The target is the iron donor protein CyaY from Alphaproteobacteria.

Target sequence: MKDNLKNIAQKTLDDFFSLIEENYEEFDVDFEEEVLKFEKDDQIYILSFHEPTSQIWLSSPISGAHHFELKDKNNSKSWFSTRDLKLNLYDLILNEINK

Starting binder sequence: MTKEQYKQMYNIVDEAFDYEDLKTVFRMIRKIVSDEELYEDGKLAGYVLDAKDYGLSDKEIYKLILKEAEKYLN

Predicted complex (target, then binder):
């Protein structure tokens, strides 16, 4: 049901908001109008849920635009890139911001 | 707006081009654009309101948004 995907995506964005706010103080964080933004210096990360496709859309200042779909793998639901099935949303963001 | 910010905005619009979800696109690009001058609701919001009243498609509106944003590139 598409409402369930929206709720799951919202939870994912809420989790990222908390993660960045609590653990990455160098980022300014904003979660308004259903769009999560976190920014350090000139680098802006933007996450949004795109309802027509039921995807989370990421704009990364480093790796560009990505679209993620919710996938069931090993009895666990995770967001994976539509263009690279090995690319997980969580891993992509953390690898970029942890340098 | 820096060239890198414009490039990021361009990529957002380009990825959205075939999906006709202007609402999401507008919300995303407003996170990049400076509030004071471009965010004056009349500029971007005015283009969206006027374009929809004239029956322009989301794709046509995307092109107008990018054309307007170029004014802030330098």
């Amino acid at each position: 049901m598409k409402d369930n995907l929206k709720n799951i995506a919202q939870k994912t964005l809420d989790d990222f908001f908390s993660l960045i706010e609590e653990n990455y103080e160098e980022f300014d964080v904003d979660f308004e109008e259903e769009v999560l933004k976190f920014e350090k210096d000139d680098q802006i990360y933007i996450l949004s849920f795109h309802e027509p496709t039921s995807q989370i859309w990421l704009s990364s200042p480093i790796s560009g635009a990505h679209h993620f779909e919710l996938k069931d793998k090993n009895n666990s639901k995770s967001w994976f890139s539509t263009r690279d099935l090995k690319l997980n949303l969580y891993d992509l963001i953390l690898n970029e911001i942890n340098k | 707006m820096t060239k890198e910010q414009y490039k990021q905005m361009y990529n957002i619009v380009d990825e959205a081009f075939d999906y006709e979800d202007l609402k999401t696109v507008f919300r995303m690009i407003r996170k990049i654009v400076s509030d004071e001058e471009l965010y004056e609701d009349g500029k971007l919001a005015g283009y969206v309101l006027d374009a929809k009243d004239y029956g322009l498609s989301d794709k046509e509106i995307y092109k107008l948004i990018l054309k307007e944003a170029e004014k802030y590139l330098n």

All structures and effects described here are computational predictions, and none has been measured experimentally.

## Trial 1: Ile12Val

Ile12, in the binder's first helix, rests against target Ser59. Shortening it to valine is predicted to weaken binding, and the starting design remains the current lead. The variant cannot be placed reliably, suggesting that isoleucine's size and shape matter here.

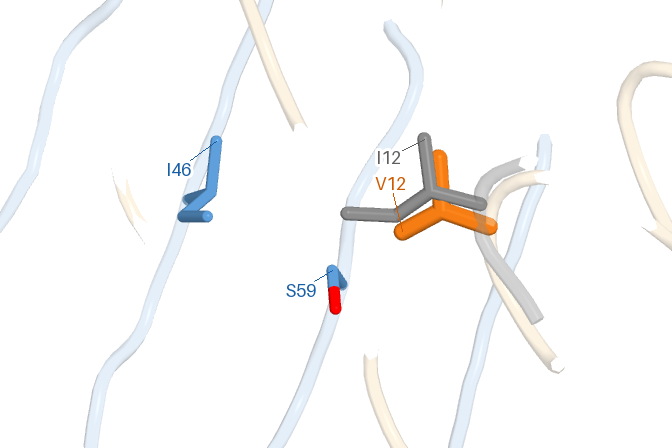
Ile12Val near target Ile46 and Ser59, with the old side chain gray, the new one orange and target residues blue. Throughout, dashed lines are the polar contacts of just the one model drawn; some don't hold up in repeat predictions, and the text doesn't count them.

## Trial 2: Asp41Asn

Binder Asp41 lies in helix 3 and has no lasting contact with the target. Asparagine is favored by the calculation, and the variant becomes the current lead. Asn41 also stays clear of CyaY, so contacts do not explain the gain, although losing a negative charge may help against this acidic target.

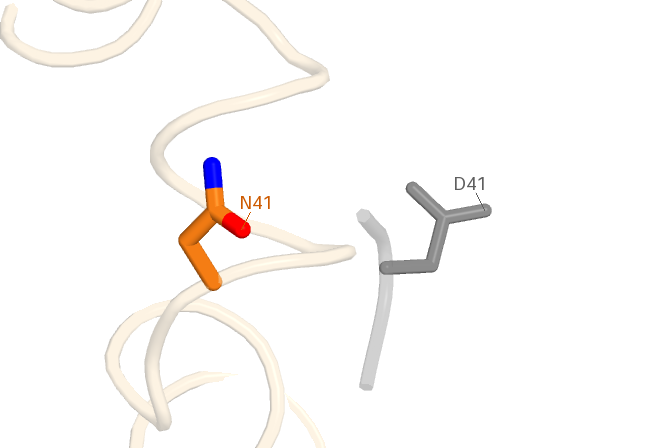
Asp41Asn, with the old binder laid onto the new pose and no target residue nearby.

## Trial 3: Ala69Leu

Ala69 sits in binder helix 5, outside the interface. With leucine, predicted binding is weaker, and the substitution is dropped. Leu69 forms no steady target contact either, leaving the loss unexplained.

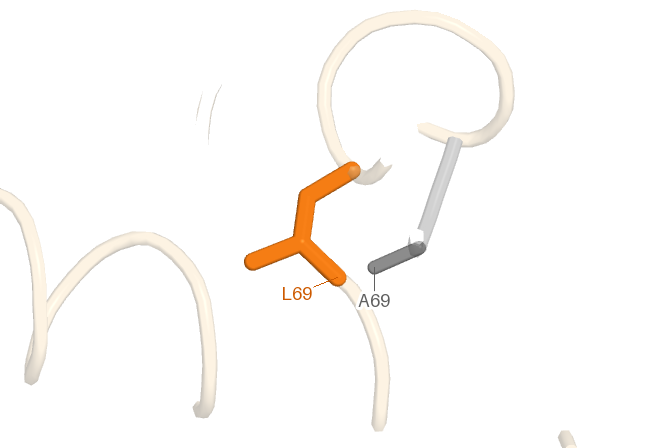
Ala69Leu, with the old binder laid onto the new pose and no target residue nearby.

## Trial 4: Glu15Asp/Ala16Thr/Asp21Glu

In helix 1, binder Glu15 lies against target Trp57 and Ala65, hydrogen-bonds to His67 and forms a salt bridge with Arg83. Binder Ala16 touches Trp57, while Asp21, in the following loop, meets target His50 and Pro52.

The combination is predicted to be severely damaging and is discarded. No dependable binding arrangement emerges. Both acids keep their charge but change their reach, and threonine adds a branch beside Trp57; any of these could be responsible.

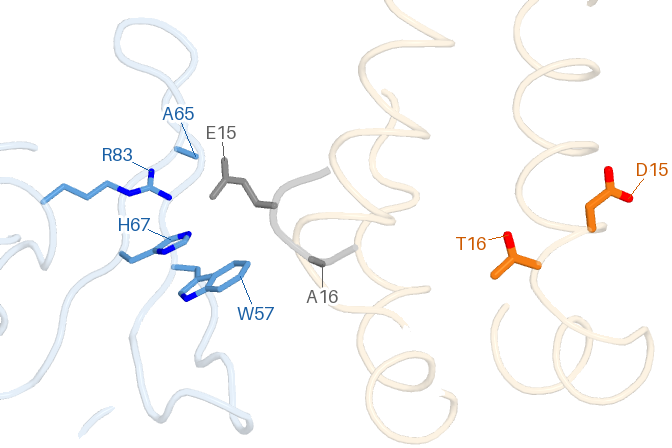
Glu15Asp/Ala16Thr laid onto the earlier pose, with target Trp57, Ala65, His67 and Arg83.

## Trial 5: Ile12Arg

Arginine replaces the binder isoleucine that contacts target Ser59. This variant is predicted to bind far worse than the current lead, which is kept. Its position on CyaY becomes uncertain. Together with the valine result, this suggests a closely fitted nonpolar site that suits neither a smaller side chain nor a long, charged one.

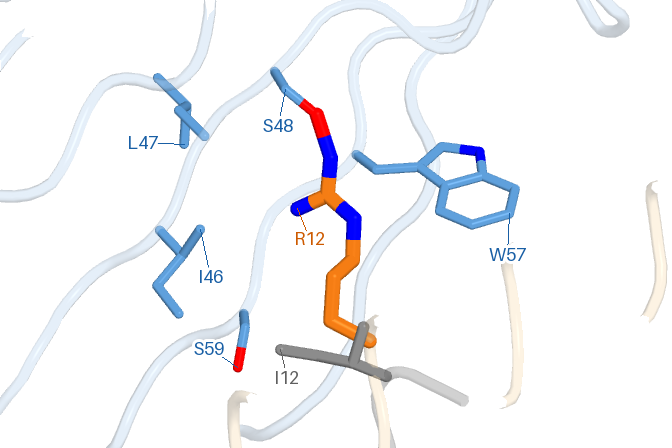
Ile12Arg among target Ile46, Ser48, Trp57 and Ser59.

## Trial 6: Ala16Ile

The methyl group of binder Ala16 lies against target Trp57. Isoleucine is strongly disfavored by the calculation and is not retained. No convincing complex results, probably because the helix passes too close to the indole ring to admit a larger, branched residue.

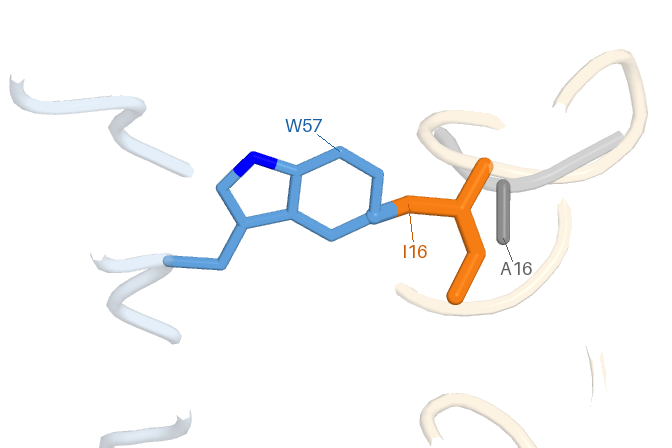
Ala16Ile beside target Trp57.

## Trial 7: Asp50Asn

Asp50, in binder helix 4, has no persistent target partner. Converting it to the neutral amide is predicted to strengthen binding, giving a new current lead.

Asn50 remains outside the interface, but contacts shift elsewhere. Binder Gln8 now touches target Pro61, and binder Ile32 touches target Ile44. The salt bridge from binder Arg27 to target Glu34 disappears, as does a hydrogen bond from binder Lys31 to the backbone of target Glu32. These exchanges offer no clear explanation, though reduced negative charge may again contribute.

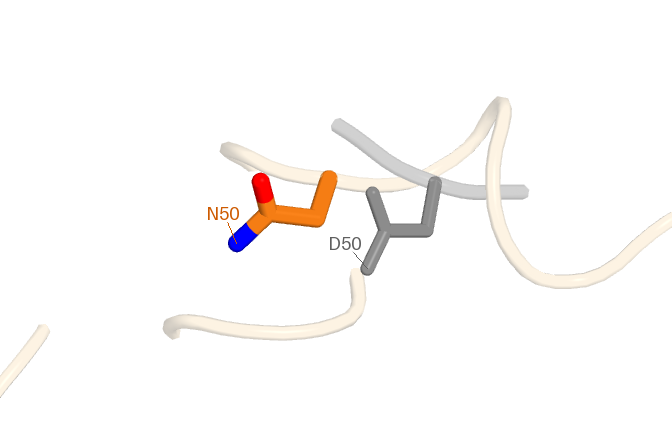
Asp50Asn, with the old binder laid onto the new pose and no target residue nearby.

## Trial 8: Met28Gln

From binder helix 2, Met28 reaches across the target's strand residues Ile46, Ser48 and Trp57. Predicted binding is much weaker with glutamine, so methionine stays. The variant has no well-defined placement. Glutamine is similar in length, but its polar amide is probably a poor substitute for a flexible, nonpolar thioether on this largely hydrophobic patch.

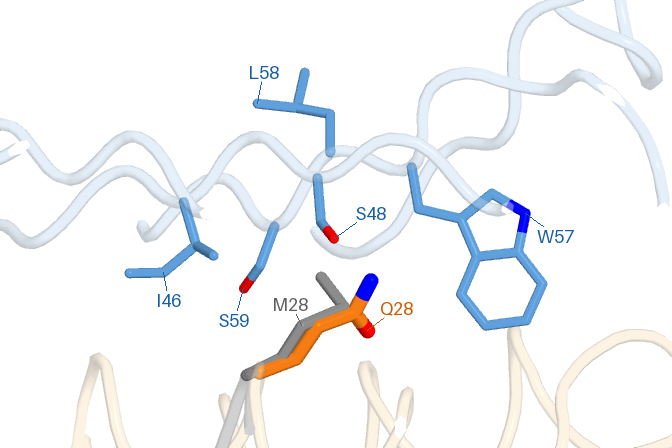
Met28Gln laid onto the earlier pose, with target Ile46, Ser48, Trp57 and Ser59.

## Trial 9: Tyr19His

Tyr19, in the loop after binder helix 1, nestles against target His50, Thr53, Trp57 and His67. Histidine is predicted to weaken binding sharply and is rejected. The calculation no longer settles on a trustworthy complex. A smaller, more polar ring probably cannot cover this aromatic cluster as tyrosine does.

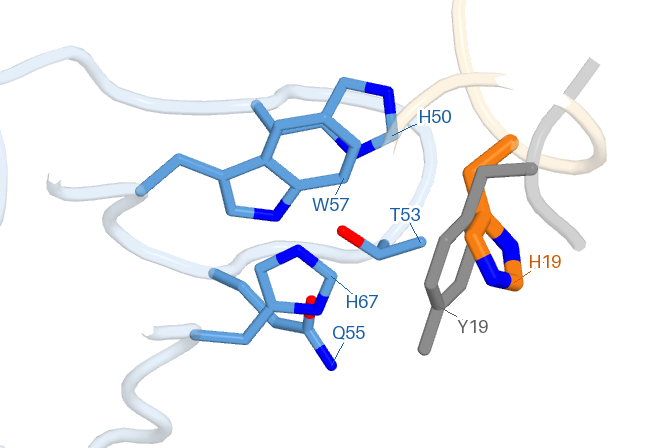
Tyr19His among target His50, Thr53, Trp57 and His67.

## Trial 10: Asp21Leu

In the current lead, binder Asp21 touches target His50 and hydrogen-bonds to it. The leucine variant is predicted to bind much worse and is set aside. Its docking is uncertain, but leucine cannot make that hydrogen bond, which suggests a need for a suitably placed polar group.

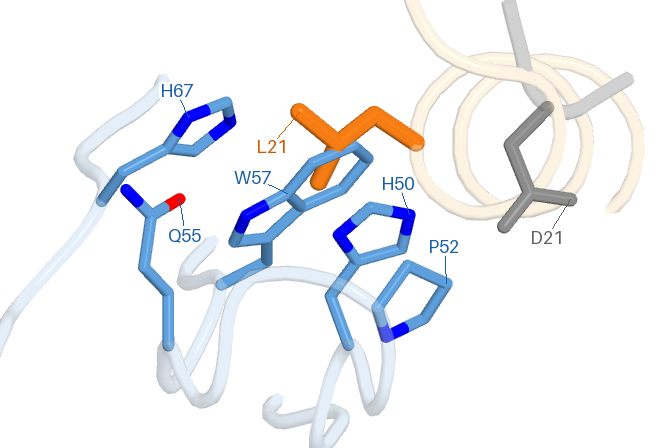
Asp21Leu laid onto the earlier pose, with target His50, Pro52 and Trp57.

## Trial 11: Glu4Lys

Glu4, near the start of binder helix 1, makes no stable contact with CyaY. Reversing its charge is predicted to be advantageous, and the variant takes over as the current lead. Lys4 lies against Asp42 in a target loop and forms a salt bridge with it. The gain likely comes from replacing a potentially repulsive charge with a complementary one.

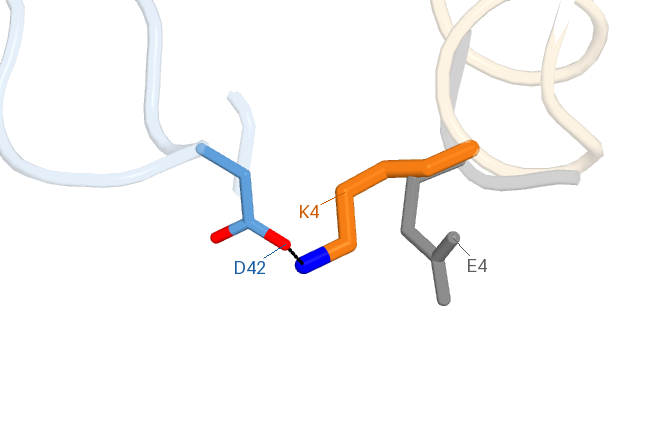
Glu4Lys beside target Asp42.

## Trial 12: Ala45Gly/Asp58Ser/Ala69Leu

Ala45 in binder helix 4, and Asp58 and Ala69 in helix 5, all lack steady target contacts. Predicted binding is stronger with the three substitutions, and all are carried forward.

None of the new residues engages the target, and binder Ile32 loses its contact with target Ile44, so the interface does not account for the improvement. Another acid is removed, but no single substitution can be credited. Ala69Leu, disfavored alone in an earlier background, is at least accommodated in this one.

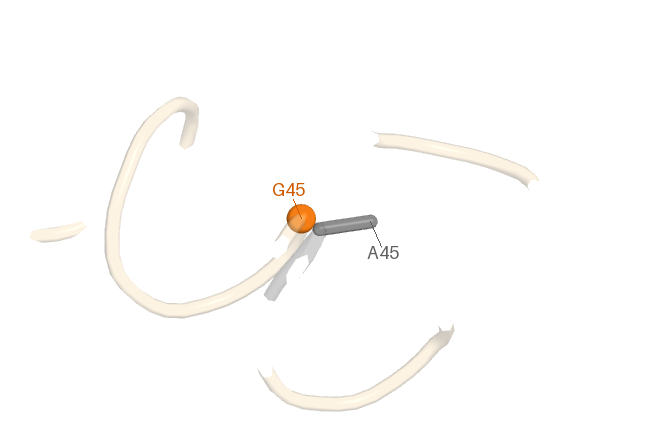
Ala45Gly, with no target residue close enough to be drawn.

## Trial 13: Gln8Lys

Gln8, in binder helix 1, hydrogen-bonds to target Ser59 and to the backbone of target Ile44. Lysine is predicted to be highly damaging, leaving the current lead unchanged. The variant finds no reliable position. Glutamine's amide can both donate and accept hydrogen bonds, whereas lysine only donates, so it probably cannot reproduce this pairing.

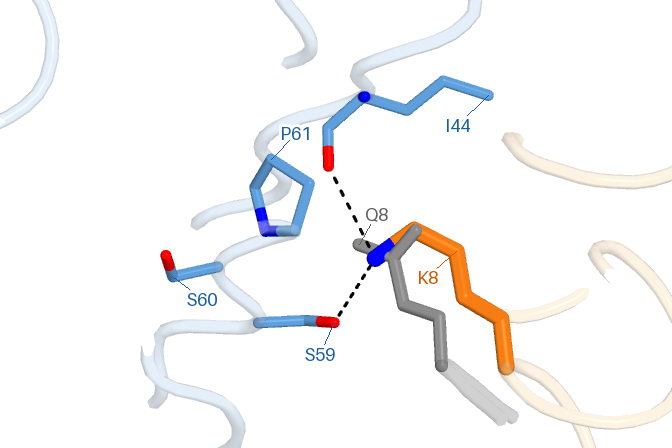
Gln8Lys near target Ile44, Ser59 and Pro61.

## Trial 14: Gln8Ile

Here isoleucine replaces the binder glutamine that links target Ser59 and the Ile44 backbone. The calculation heavily disfavors it, and Gln8 is retained.

Ile8 only grazes target Ile44, Ile46 and Ser59. Elsewhere, binder Lys31 gains a hydrogen bond to the backbone of target Val35, and binder Ile32 regains contact with Ile44. These additions apparently cannot compensate for the amide's lost hydrogen bonds.

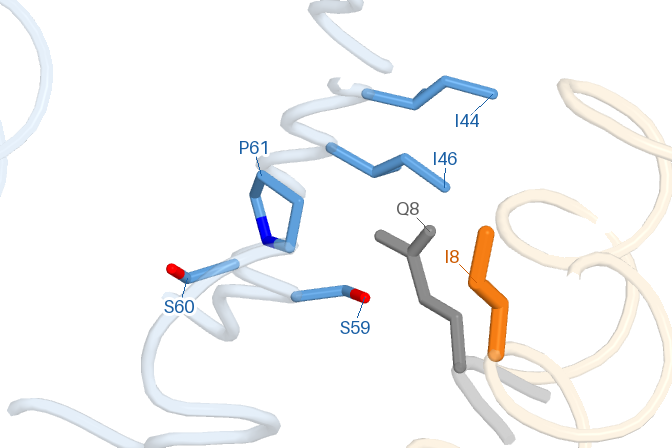
Gln8Ile near target Ile44, Ile46 and Ser59.

## Trial 15: Ala16Leu/Tyr19Leu/Thr24Arg

All three binder residues touch target Trp57. Tyr19 also meets target His50, Thr53 and His67, and Thr24, in helix 2, shares the His50 contact. The triple variant is predicted to bind far worse and is abandoned. It yields no credible arrangement. Crowding at positions 16 and 24 and loss of the aromatic ring are all plausible causes, but cannot be separated.

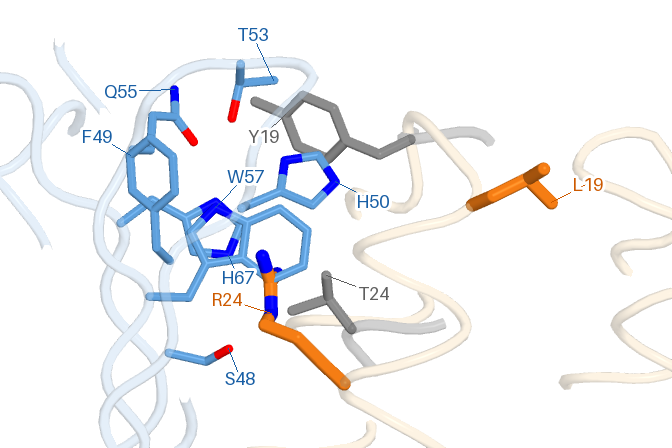
Tyr19Leu/Thr24Arg laid onto the earlier pose, with target His50, Thr53, Trp57 and His67.

## Trial 16: Asn11Tyr

Asn11, in binder helix 1, only brushes target Gly64 and Ala65. Tyrosine is predicted to be tolerated, with essentially no change in binding, and the current lead keeps asparagine. Tyr11 makes the same marginal contacts, suggesting that this peripheral position has room for a ring but little for it to grip.

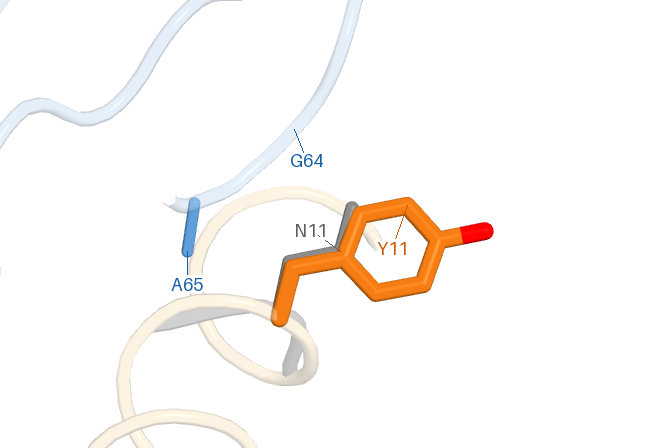
Asn11Tyr beside target Gly64 and Ala65.

## Trial 17: Asn11Met/Ile12Trp/Tyr19His

Binder Asn11 skims target Gly64 and Ala65, Ile12 contacts target Ser59, and Tyr19 occupies the cluster around target Trp57. Together the substitutions are predicted to weaken binding greatly, and none is kept. The complex is again poorly defined. Tyr19His was very unfavorable alone and may suffice to explain this, although tryptophan could also overfill position 12.

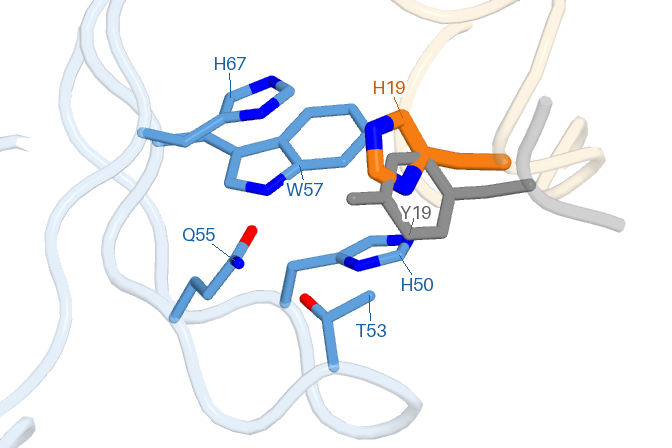
Tyr19His, one of this trial's substitutions, with target His50, Thr53, Trp57 and His67.

## Trial 18: Glu15Asn/Tyr19Asp/Met28Phe

Binder Glu15 touches target Ala65 and His67 and pairs with Arg83. Binder Tyr19 and Met28 both contact target Trp57, along with His50, Thr53 and His67 for the tyrosine, and Ile46 and Ser48 for the methionine.

Predicted binding falls steeply, and the current lead stands. The variant cannot be docked with confidence. It gives up a salt-bridging charge, exchanges an aromatic ring for a small acid and puts a rigid ring in place of a flexible chain, with the share of each unknown.

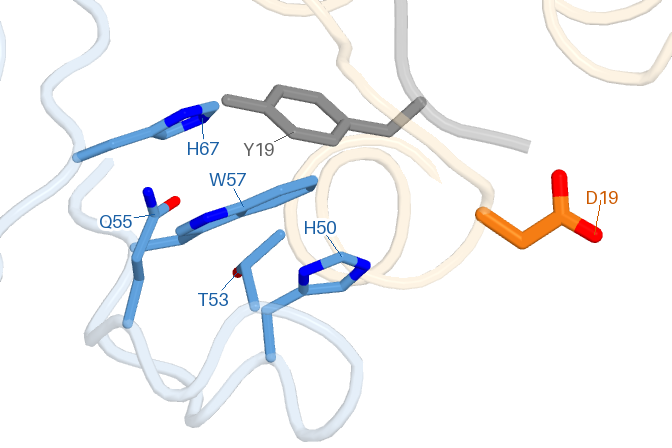
Tyr19Asp laid onto the earlier pose, with target His50, Thr53, Trp57 and His67.

## Trial 19: Lys4Leu/Gln8Met/Tyr19Leu

These substitutions affect binder Lys4, which pairs with target Asp42; Gln8, which hydrogen-bonds to target Ile44 and Ser59; and Tyr19, which contacts target His50, Thr53, Trp57 and His67. The set is strongly disfavored by the calculation and is not adopted.

Leu4 scarcely reaches Asp42, and Met8 rests on Ile44 without the hydrogen bonds. Leu19 keeps Thr53 and Trp57 but loses both histidines, while binder Val25 gains contact with Trp57. Nonpolar packing seems unable to replace the combined polar and aromatic interactions.

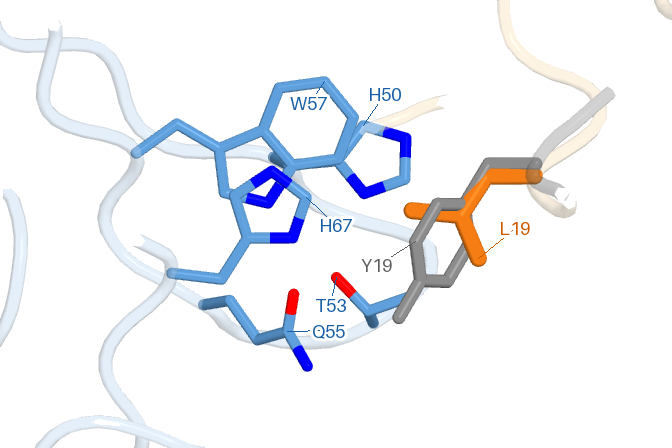
Tyr19Leu among target His50, Thr53, Trp57 and His67.

## The final design and the target's preferences

The best design is the variant from trial 12, which carries Glu4Lys/Asp41Asn/Ala45Gly/Asp50Asn/Asp58Ser/Ala69Leu. It is predicted to bind far better than the starting design, with a confidently modelled interface.

Final binder sequence: MTKKQYKQMYNIVDEAFDYEDLKTVFRMIRKIVSDEELYENGKLGGYVLNAKDYGLSSKEIYKLILKELEKYLN

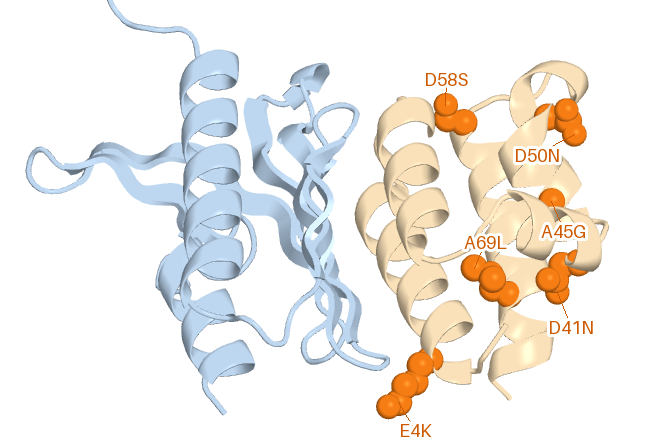
The final complex, with the target pale blue, the binder pale orange and side chains that differ from the start shown as orange spheres.

The predictions favor preserving the close fit of the binder's first two helices and their connecting loop. Target Trp57 is central, and is best served by a small residue at binder position 16, tyrosine at 19 and a flexible, nonpolar methionine at 28. Isoleucine is preferred at 12, against target Ser59. Binder Thr24, Arg27, Lys31 and Ile32 complete the modelled surface, with Lys31 pairing with target Asp30, though none was varied alone.

The favored polar groups are a glutamine amide at binder position 8 for target Ile44 and Ser59, aspartate at 21 for target His50, and lysine at 4 for target Asp42. Glutamate at 15 pairs with target Arg83 and appears worth keeping, although it was changed only in combinations.

The calculations argue against adding bulk at 16, resizing 12, making 28 polar, replacing Tyr19 with a smaller residue, or trading hydrogen bonds for hydrophobic contact. They leave more freedom at position 11 and outside the established interface. Every retained step removes an acidic residue, which suggests, without proving, that this target prefers a less negative binder as long as the acids that contact it are preserved.